A methionine, hydrophobic amid polar and charged neighbours, sits on a helical face of the target, a LysM domain-containing protein from the Bacteroidota/Chlorobiota group. A 78-residue minibinder is modelled against this face.

Target: MIPLFLILKLYKQHSIICYIWIKLINNLKSNLVMVKAKYQSVLDLGQKLNIQDGDVSEENGTLKIKGVANTQYEKNLLWDEIKEIGGDNPSDIMADIKVADTSLYHKHTVKGGESLSKIAKHYYGDPMKYTAIFEANKNILKNPDVIHPDQELIIPNL

Starting binder: NRRRRGDRDEDPEEQEERQRRQNRIAEAIAEYIQKSKPNPEQAAAILQQLQDLQKNGLITNAQYVMLVTMLLAILAAQ

Here is the predicted structure of the unmutated complex.
Amino acid sequence: MIPLFLILKLYKQHSIICYIWIKLINNLKSNLVMVKAKYQSVLDLGQKLNIQDGDVSEENGTLKIKGVANTQYEKNLLWDEIKEIGGDNPSDIMADIKVADTSLYHKHTVKGGESLSKIAKHYYGDPMKYTAIFEANKNILKNPDVIHPDQELIIPNL
Amino acid sequence: NRRRRGDRDEDPEEQEERQRRQNRIAEAIAEYIQKSKPNPEQAAAILQQLQDLQKNGLITNAQYVMLVTMLLAILAAQ
């Protein structure tokens, strides 16, 4: 016959363990949702960019994101958004973003009113680098001063 | 690096982008609070996080007040 005090001791210990687990689960659940909410615009951007093999999780109040961006430019867009939210060295997010196509920096569809120098300023921060774009697209560009809307240009890695 | 929320005159595009980001954060938190119906311990943790977000300019003061008010109303209804 098991003594009553032993039964009560086991029940009491089990109840304390359950209480501790419930508190831990509630804290993890709360922290996960809040850090995800903080970085929700990063997740929205990743969805807009069609990031492949995406995974979003949380560990110890840190948001962990994984995925494959199509180009280095799109990876940079995601990191720019992360830094706008969390600063230069955020401690509450870890991002492991790979690049699927490293043969180019990006593909650009020409919009009305653009020039190669404006496009170079956008992607490289330097309008003088338009020559790299021209050289990469000589199969469709005859003159660096003449581009047309809807042309698809390769933006090379520099 | 570029972490300068509201510490310089922004052009209209930068201001709109920052405001869109703030609105998205506030919306996501409001949705969480309403769905989870937090208890007092969870609410204390949420309040601290809301204060940090407002302090860092990730939500506006008006959004902070609205979210705190919502949280307190949910606690009172339980």

All structures are computer models, and all binding effects are predicted from them rather than measured.

Initially, binder helices 1 and 2 meet target Met34 and Lys38, while binder arginines pair with target Asp44, Glu81 and Glu84. Each variant modifies the incumbent, the best design so far. Residues belong to the binder unless marked as the target's.

## Variant 1

Predicted binding of the Ile29→Thr + Gln49→Phe variant is weaker than the incumbent's. In helix 2, Phe49 reaches target Met34 and Lys38, but in helix 1, Thr29 gives up isoleucine's contact with that methionine, and the binder shifts. Lost hydrophobic packing may be responsible, though neither substitution is isolated.

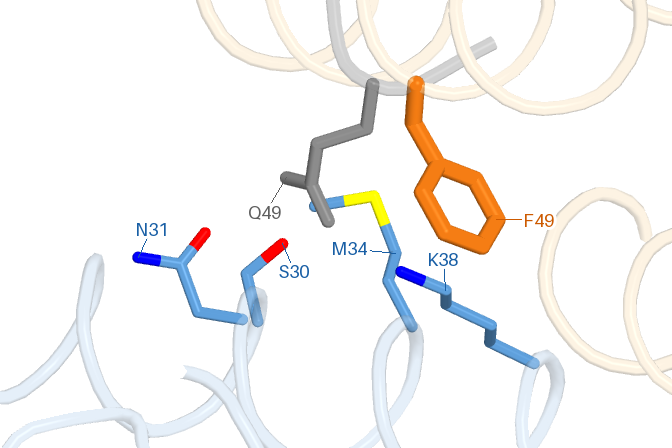
Gln49→Phe beside target Ser30, Asn31, Met34 and Lys38, with the old side chain gray, the new orange and target residues blue. Throughout, dashed lines are the polar contacts of just the one model drawn; the text counts only contacts that most of the models share.

## Variant 2

With Arg5→Asn + Leu50→Phe, the binder is expected to bind about equally well. Loop residue 5 lets go of target Glu84 and Ile85, while Phe50 in helix 2 settles against target Met34. The changes may offset each other, or both may matter little. Neither is kept.

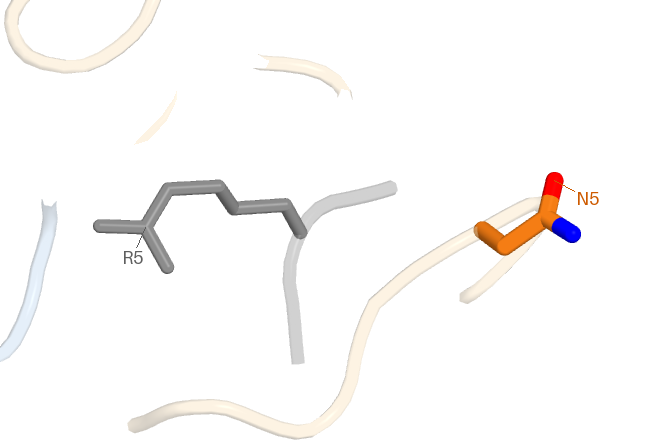
Arg5→Asn, with the old binder overlaid on the new pose and no target residue near enough to draw.

## Variant 3

Arg5→Gly + Ile29→Tyr yields a binder predicted to grip far less firmly. The model cannot place it reliably. Because variant 2 tolerates losing Arg5, suspicion falls on tyrosine's bulk beside target Met34.

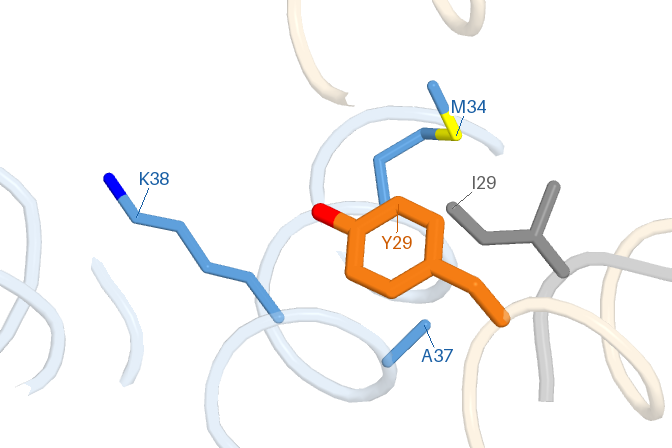
Ile29→Tyr beside target Met34, Ala37 and Lys38.

## Variant 4

The prediction flags Arg2→Gly + Arg24→Trp for a possible large affinity loss. The arginines formed salt bridges to target Glu84 and Asp44, respectively, which neutral replacements cannot reproduce. The new arrangement is uncertain.

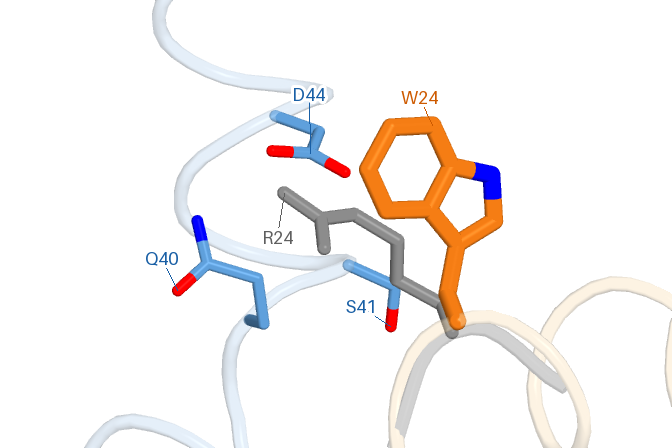
Arg24→Trp, overlaid on the earlier pose, beside target Gln40, Ser41 and Asp44.

## Variant 5

Asn1→His + Arg2→Asn + Gln49→Met may make the binder far less potent, according to the model. Arg2's salt bridge to target Glu84 is again forfeited, and a neighbour of target Met34 changes, but without a dependable structure the cause stays open.

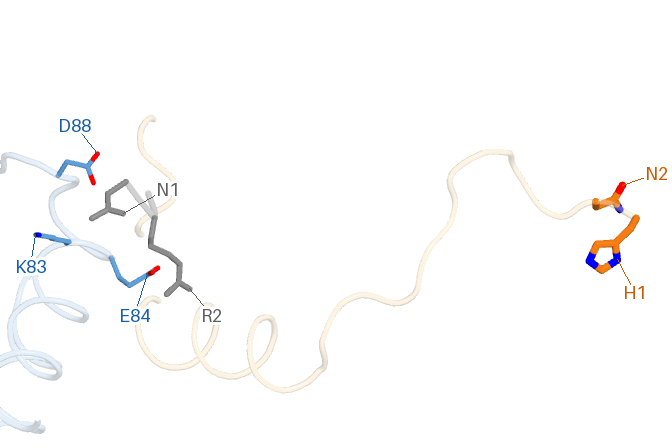
Asn1→His + Arg2→Asn, overlaid on the earlier pose, beside target Lys83, Glu84 and Asp88.

## Variant 6

For Arg20→Tyr + Asn39→Asp, computed binding is stronger, and this variant becomes the incumbent. Arg20 in helix 1 had no lasting contact, whereas Tyr20 lies against target Ser41 and Asp44 and hydrogen-bonds to the latter. Loop residue Asp39 has no stable partner here, making tyrosine the likelier contributor.

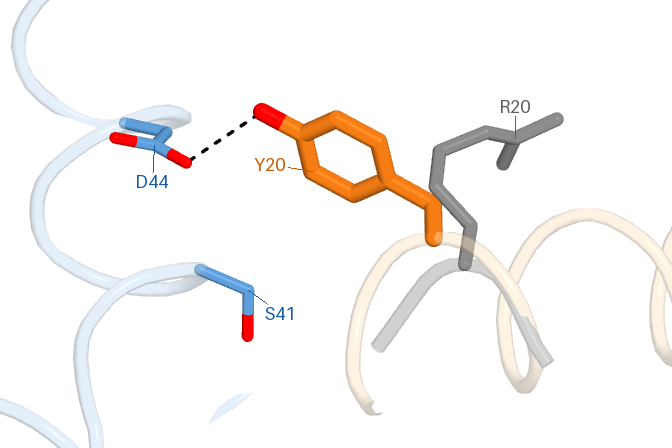
Arg20→Tyr beside target Ser41 and Asp44.

## Variant 7

If Glu17→Arg + Ala45→Val is introduced, the binder is predicted to bind better, and both are carried forward. Position 17 in helix 1 stays out of contact, and Val45 in helix 2 only grazes target Asn31, so the contacts do not explain the gain.

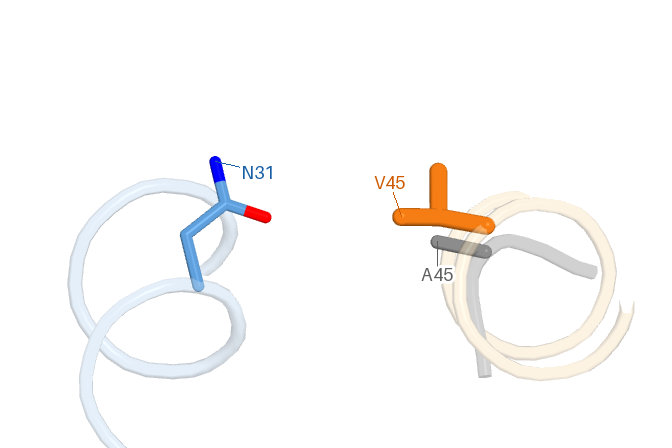
Ala45→Val beside target Asn31.

## Variant 8

Leu53→Tyr + Met70→Ala gives a modelled grip about as firm as the incumbent's and is not retained. In helix 2, Tyr53 preserves leucine's contact with target Lys38 and adds packing and a backbone hydrogen bond at target Met34, without evident net benefit. Position 70 in helix 3 remains outside the interface.

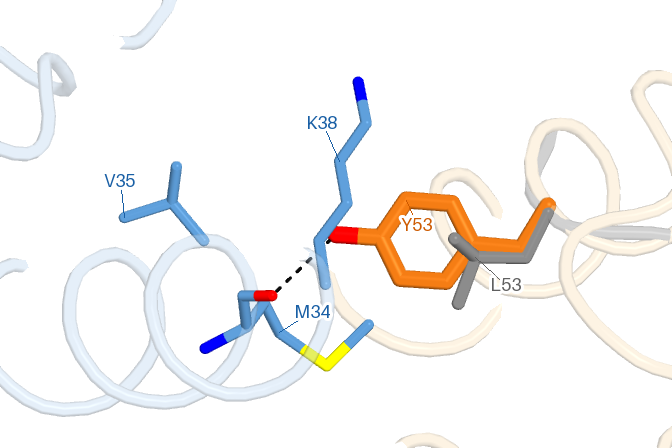
Leu53→Tyr beside target Met34, Val35 and Lys38.

## Variant 9

A possible large affinity loss is predicted for Tyr20→Met + Ile29→Lys + Gln49→Val. No trustworthy complex emerges. Removing the hydroxyl that bonds to target Asp44 and placing a charge beside target Met34 are both plausible costs.

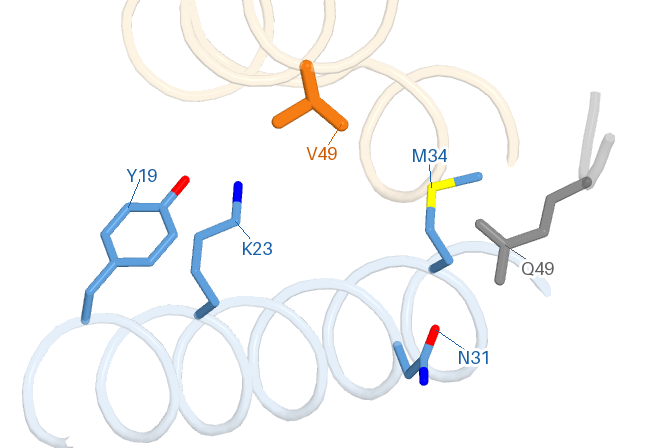
Gln49→Val, overlaid on the earlier pose, beside target Tyr19, Lys23, Asn31 and Met34.

## Variant 10

Tyr20→Glu + Lys35→Asn + Gln49→Tyr may render the binder far less potent, the model suggests. Tyr49 hydrogen-bonds to the backbone of target Met34 and Val35, and position 35 in helix 1 remains unengaged. Glu20, however, loses tyrosine's contacts and may be repelled by target Asp44.

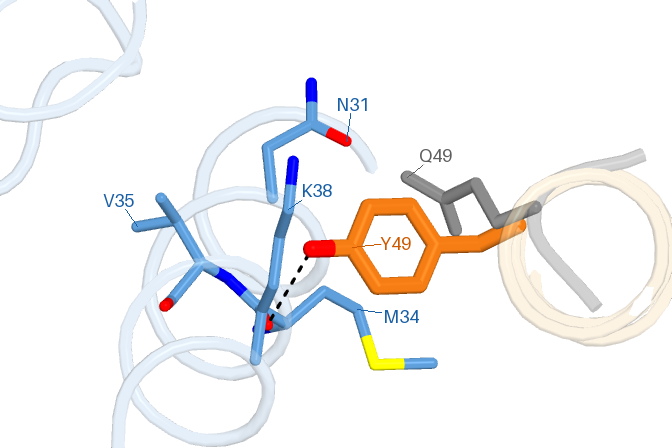
Gln49→Tyr beside target Asn31, Met34, Val35 and Lys38.

## Variant 11

Computed binding of Lys35→Glu + Gln49→Tyr is on par with that of the incumbent, which stays. Tyr49 rests on target Met34, as glutamine did, and adds a bond to its backbone. This tolerance points to Tyr20→Glu as the main liability in variant 10, although position 35 also differs.

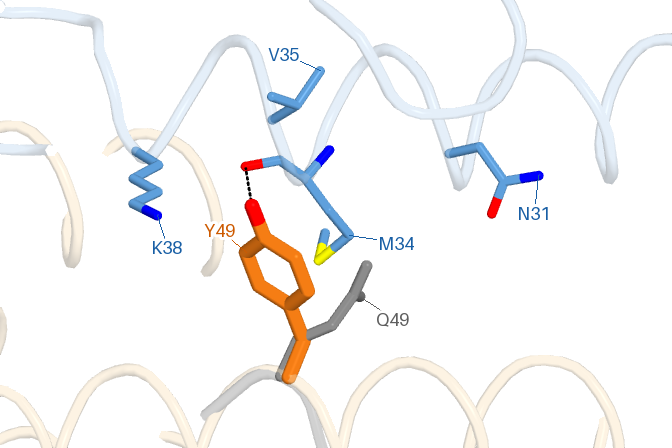
Gln49→Tyr beside target Asn31, Met34, Val35 and Lys38.

## Variant 12

With Lys37→Gln + Gln49→Tyr + Leu53→Tyr, the binder is expected to bind better, and it becomes the incumbent. Both tyrosines lean on target Met34, with Tyr53 hydrogen-bonding to its backbone and Tyr49 to target Asn31. Leu50 joins the packing. Neither tyrosine brought a gain in earlier variants, which suggests cooperation, though loop residue Gln37 could contribute without touching the target.

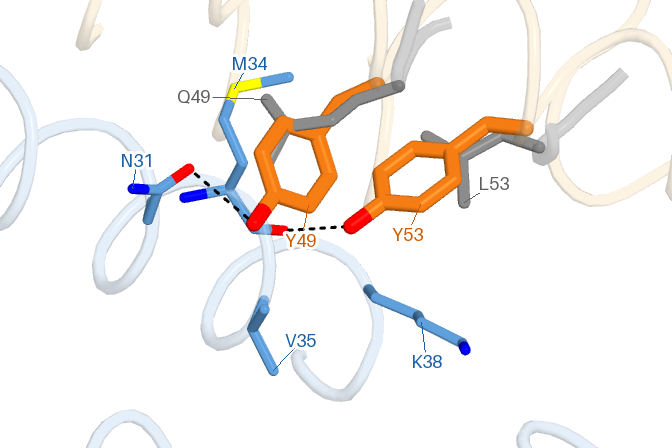
Gln49→Tyr + Leu53→Tyr beside target Asn31, Met34, Val35 and Lys38.

## Variant 13

Gln42→Asp + Tyr53→Leu yields a far looser predicted grip. Asp42 in helix 2 trades contact with target Asn26 for a salt bridge to target Lys23. Leu53 no longer reaches target Met34, and Tyr49 loses its bond to target Asn31, consistent with the tyrosines supporting each other.

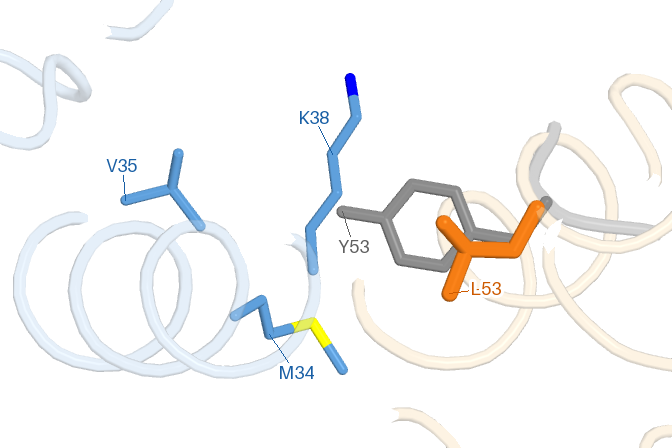
Tyr53→Leu beside target Met34, Val35 and Lys38.

## Variant 14

The prediction marks Ile25→Val + Glu41→Asp as possibly neutral for affinity. In helix 1, the smaller valine still covers target Ala37 and Lys38. In helix 2, Asp41 gains a salt bridge to target Lys23 with no apparent reward. The incumbent stands.

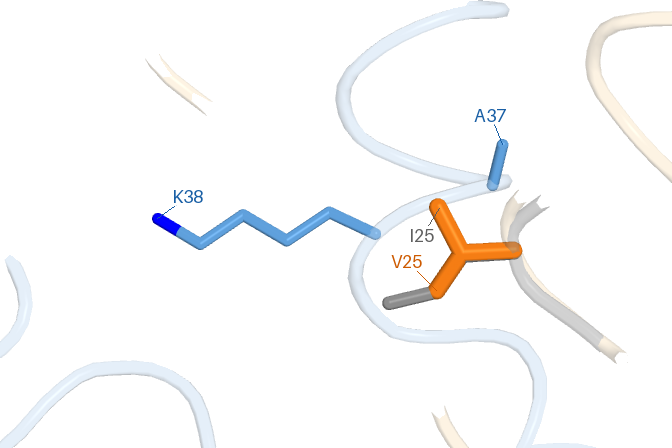
Ile25→Val beside target Ala37 and Lys38.

## Variant 15

Tyr20→Phe + Tyr32→Phe may leave the binder less potent, by the model's estimate. Each substitution removes a hydroxyl from helix 1. Phe20 disengages from target Ser41 and Asp44, while Phe32 keeps its packing but cannot hydrogen-bond to target Ser30. At least one hydroxyl therefore seems useful.

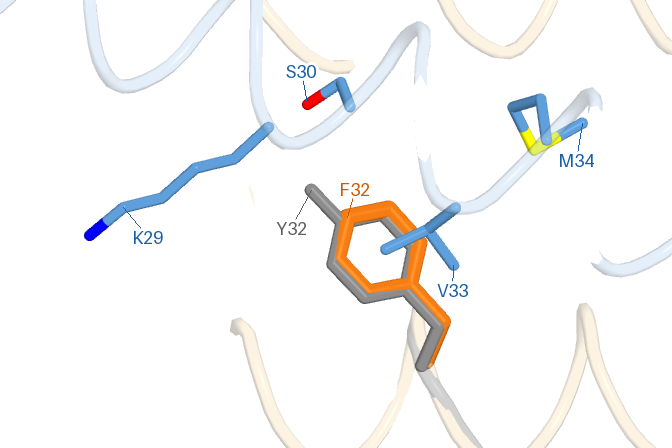
Tyr32→Phe beside target Lys29, Ser30, Val33 and Met34.

## Variant 16

For Ile29→Phe + Leu58→Tyr, predicted binding is far weaker, and the bound geometry is unresolved. Ile29 fitted against target Met34 and Ala37, and loop residue Leu58 against target Lys38. An aromatic ring may crowd either spot.

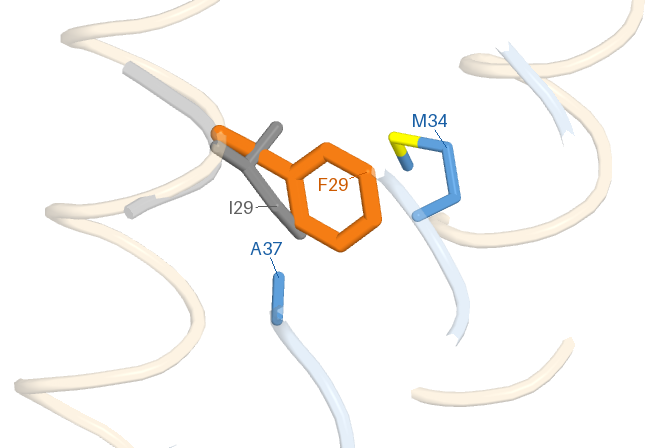
Ile29→Phe, overlaid on the earlier pose, beside target Met34 and Ala37.

## Variant 17

If Arg21→Phe + Asp39→Tyr + Glu41→Trp is introduced, the binder is expected to bind far worse. Its placement is unreliable, but the aromatics cannot replace the salt bridges from Arg21 in helix 1 to target Glu81 and, in the current incumbent, from Asp39 to target Lys23.

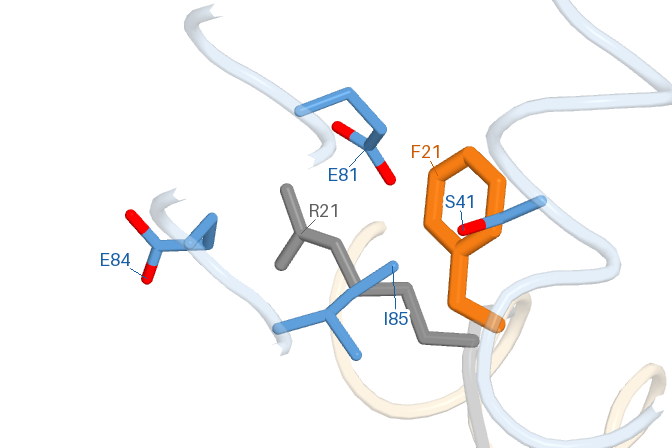
Arg21→Phe, overlaid on the earlier pose, beside target Ser41, Glu81, Glu84 and Ile85.

## Variant 18

Ile25→Trp + Glu41→Leu produces a much weaker computed grip, with no well-defined docking. Glu41 only brushed the target, so the likelier problem is fitting tryptophan where Ile25 met target Ala37 and Lys38.

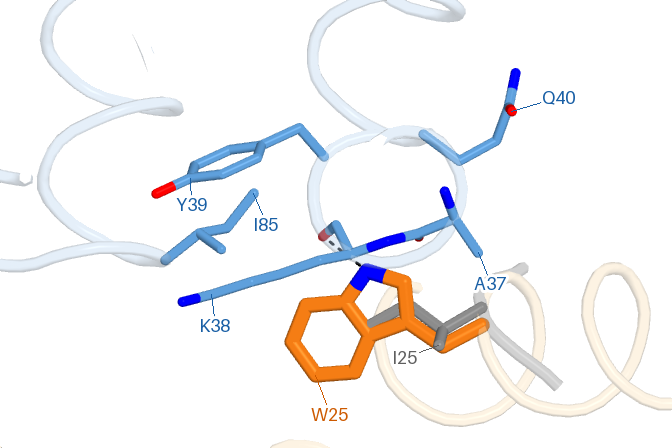
Ile25→Trp beside target Ala37, Lys38, Tyr39, Gln40 and Ile85.

## Variant 19

The model flags Ile29→Leu + Tyr53→His for a possible large affinity loss. Leucine branches differently from isoleucine, and histidine may be too short to reach the backbone of target Met34. With no credible structure, both explanations remain tentative.

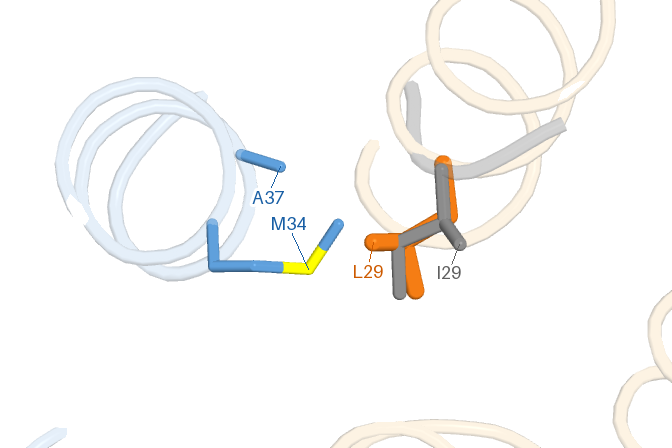
Ile29→Leu beside target Met34 and Ala37.

## What the predictions favor

The best design is variant 12, predicted to bind far better than the start through a confidently modelled interface. It carries Glu17→Arg + Arg20→Tyr + Lys37→Gln + Asn39→Asp + Ala45→Val + Gln49→Tyr + Leu53→Tyr.

Final binder: NRRRRGDRDEDPEEQERRQYRQNRIAEAIAEYIQKSQPDPEQAAVILQYLQDYQKNGLITNAQYVMLVTMLLAILAAQ

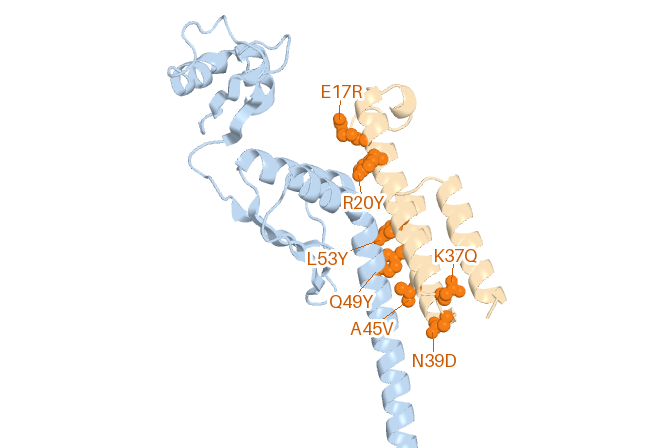
The final complex, with the target pale blue, the binder pale orange and side chains that differ from the start as orange spheres.

The predictions favor surrounding target Met34 with aliphatic Ile29, Ile46 and Leu50, together with paired tyrosines at 49 and 53 that both pack and hydrogen-bond. Beside target Ala37 and Lys38, they favor compact hydrophobic residues, such as isoleucine or valine at 25. Along helix 1, the preferred design uses the hydroxyls of Tyr20 and Tyr32 to reach target Asp44 and Ser30, and the charges of Arg21 and Arg24 to pair with target Glu81 and Asp44.

Because substitutions arrive in groups, individual warnings are inferences. The predictions argue against replacing Ile29, adding bulk at 25, putting an acid at 20, separating the tyrosine pair or removing salt-bridging arginines. An added salt bridge to target Lys23 appears to be no substitute for close packing around target Met34.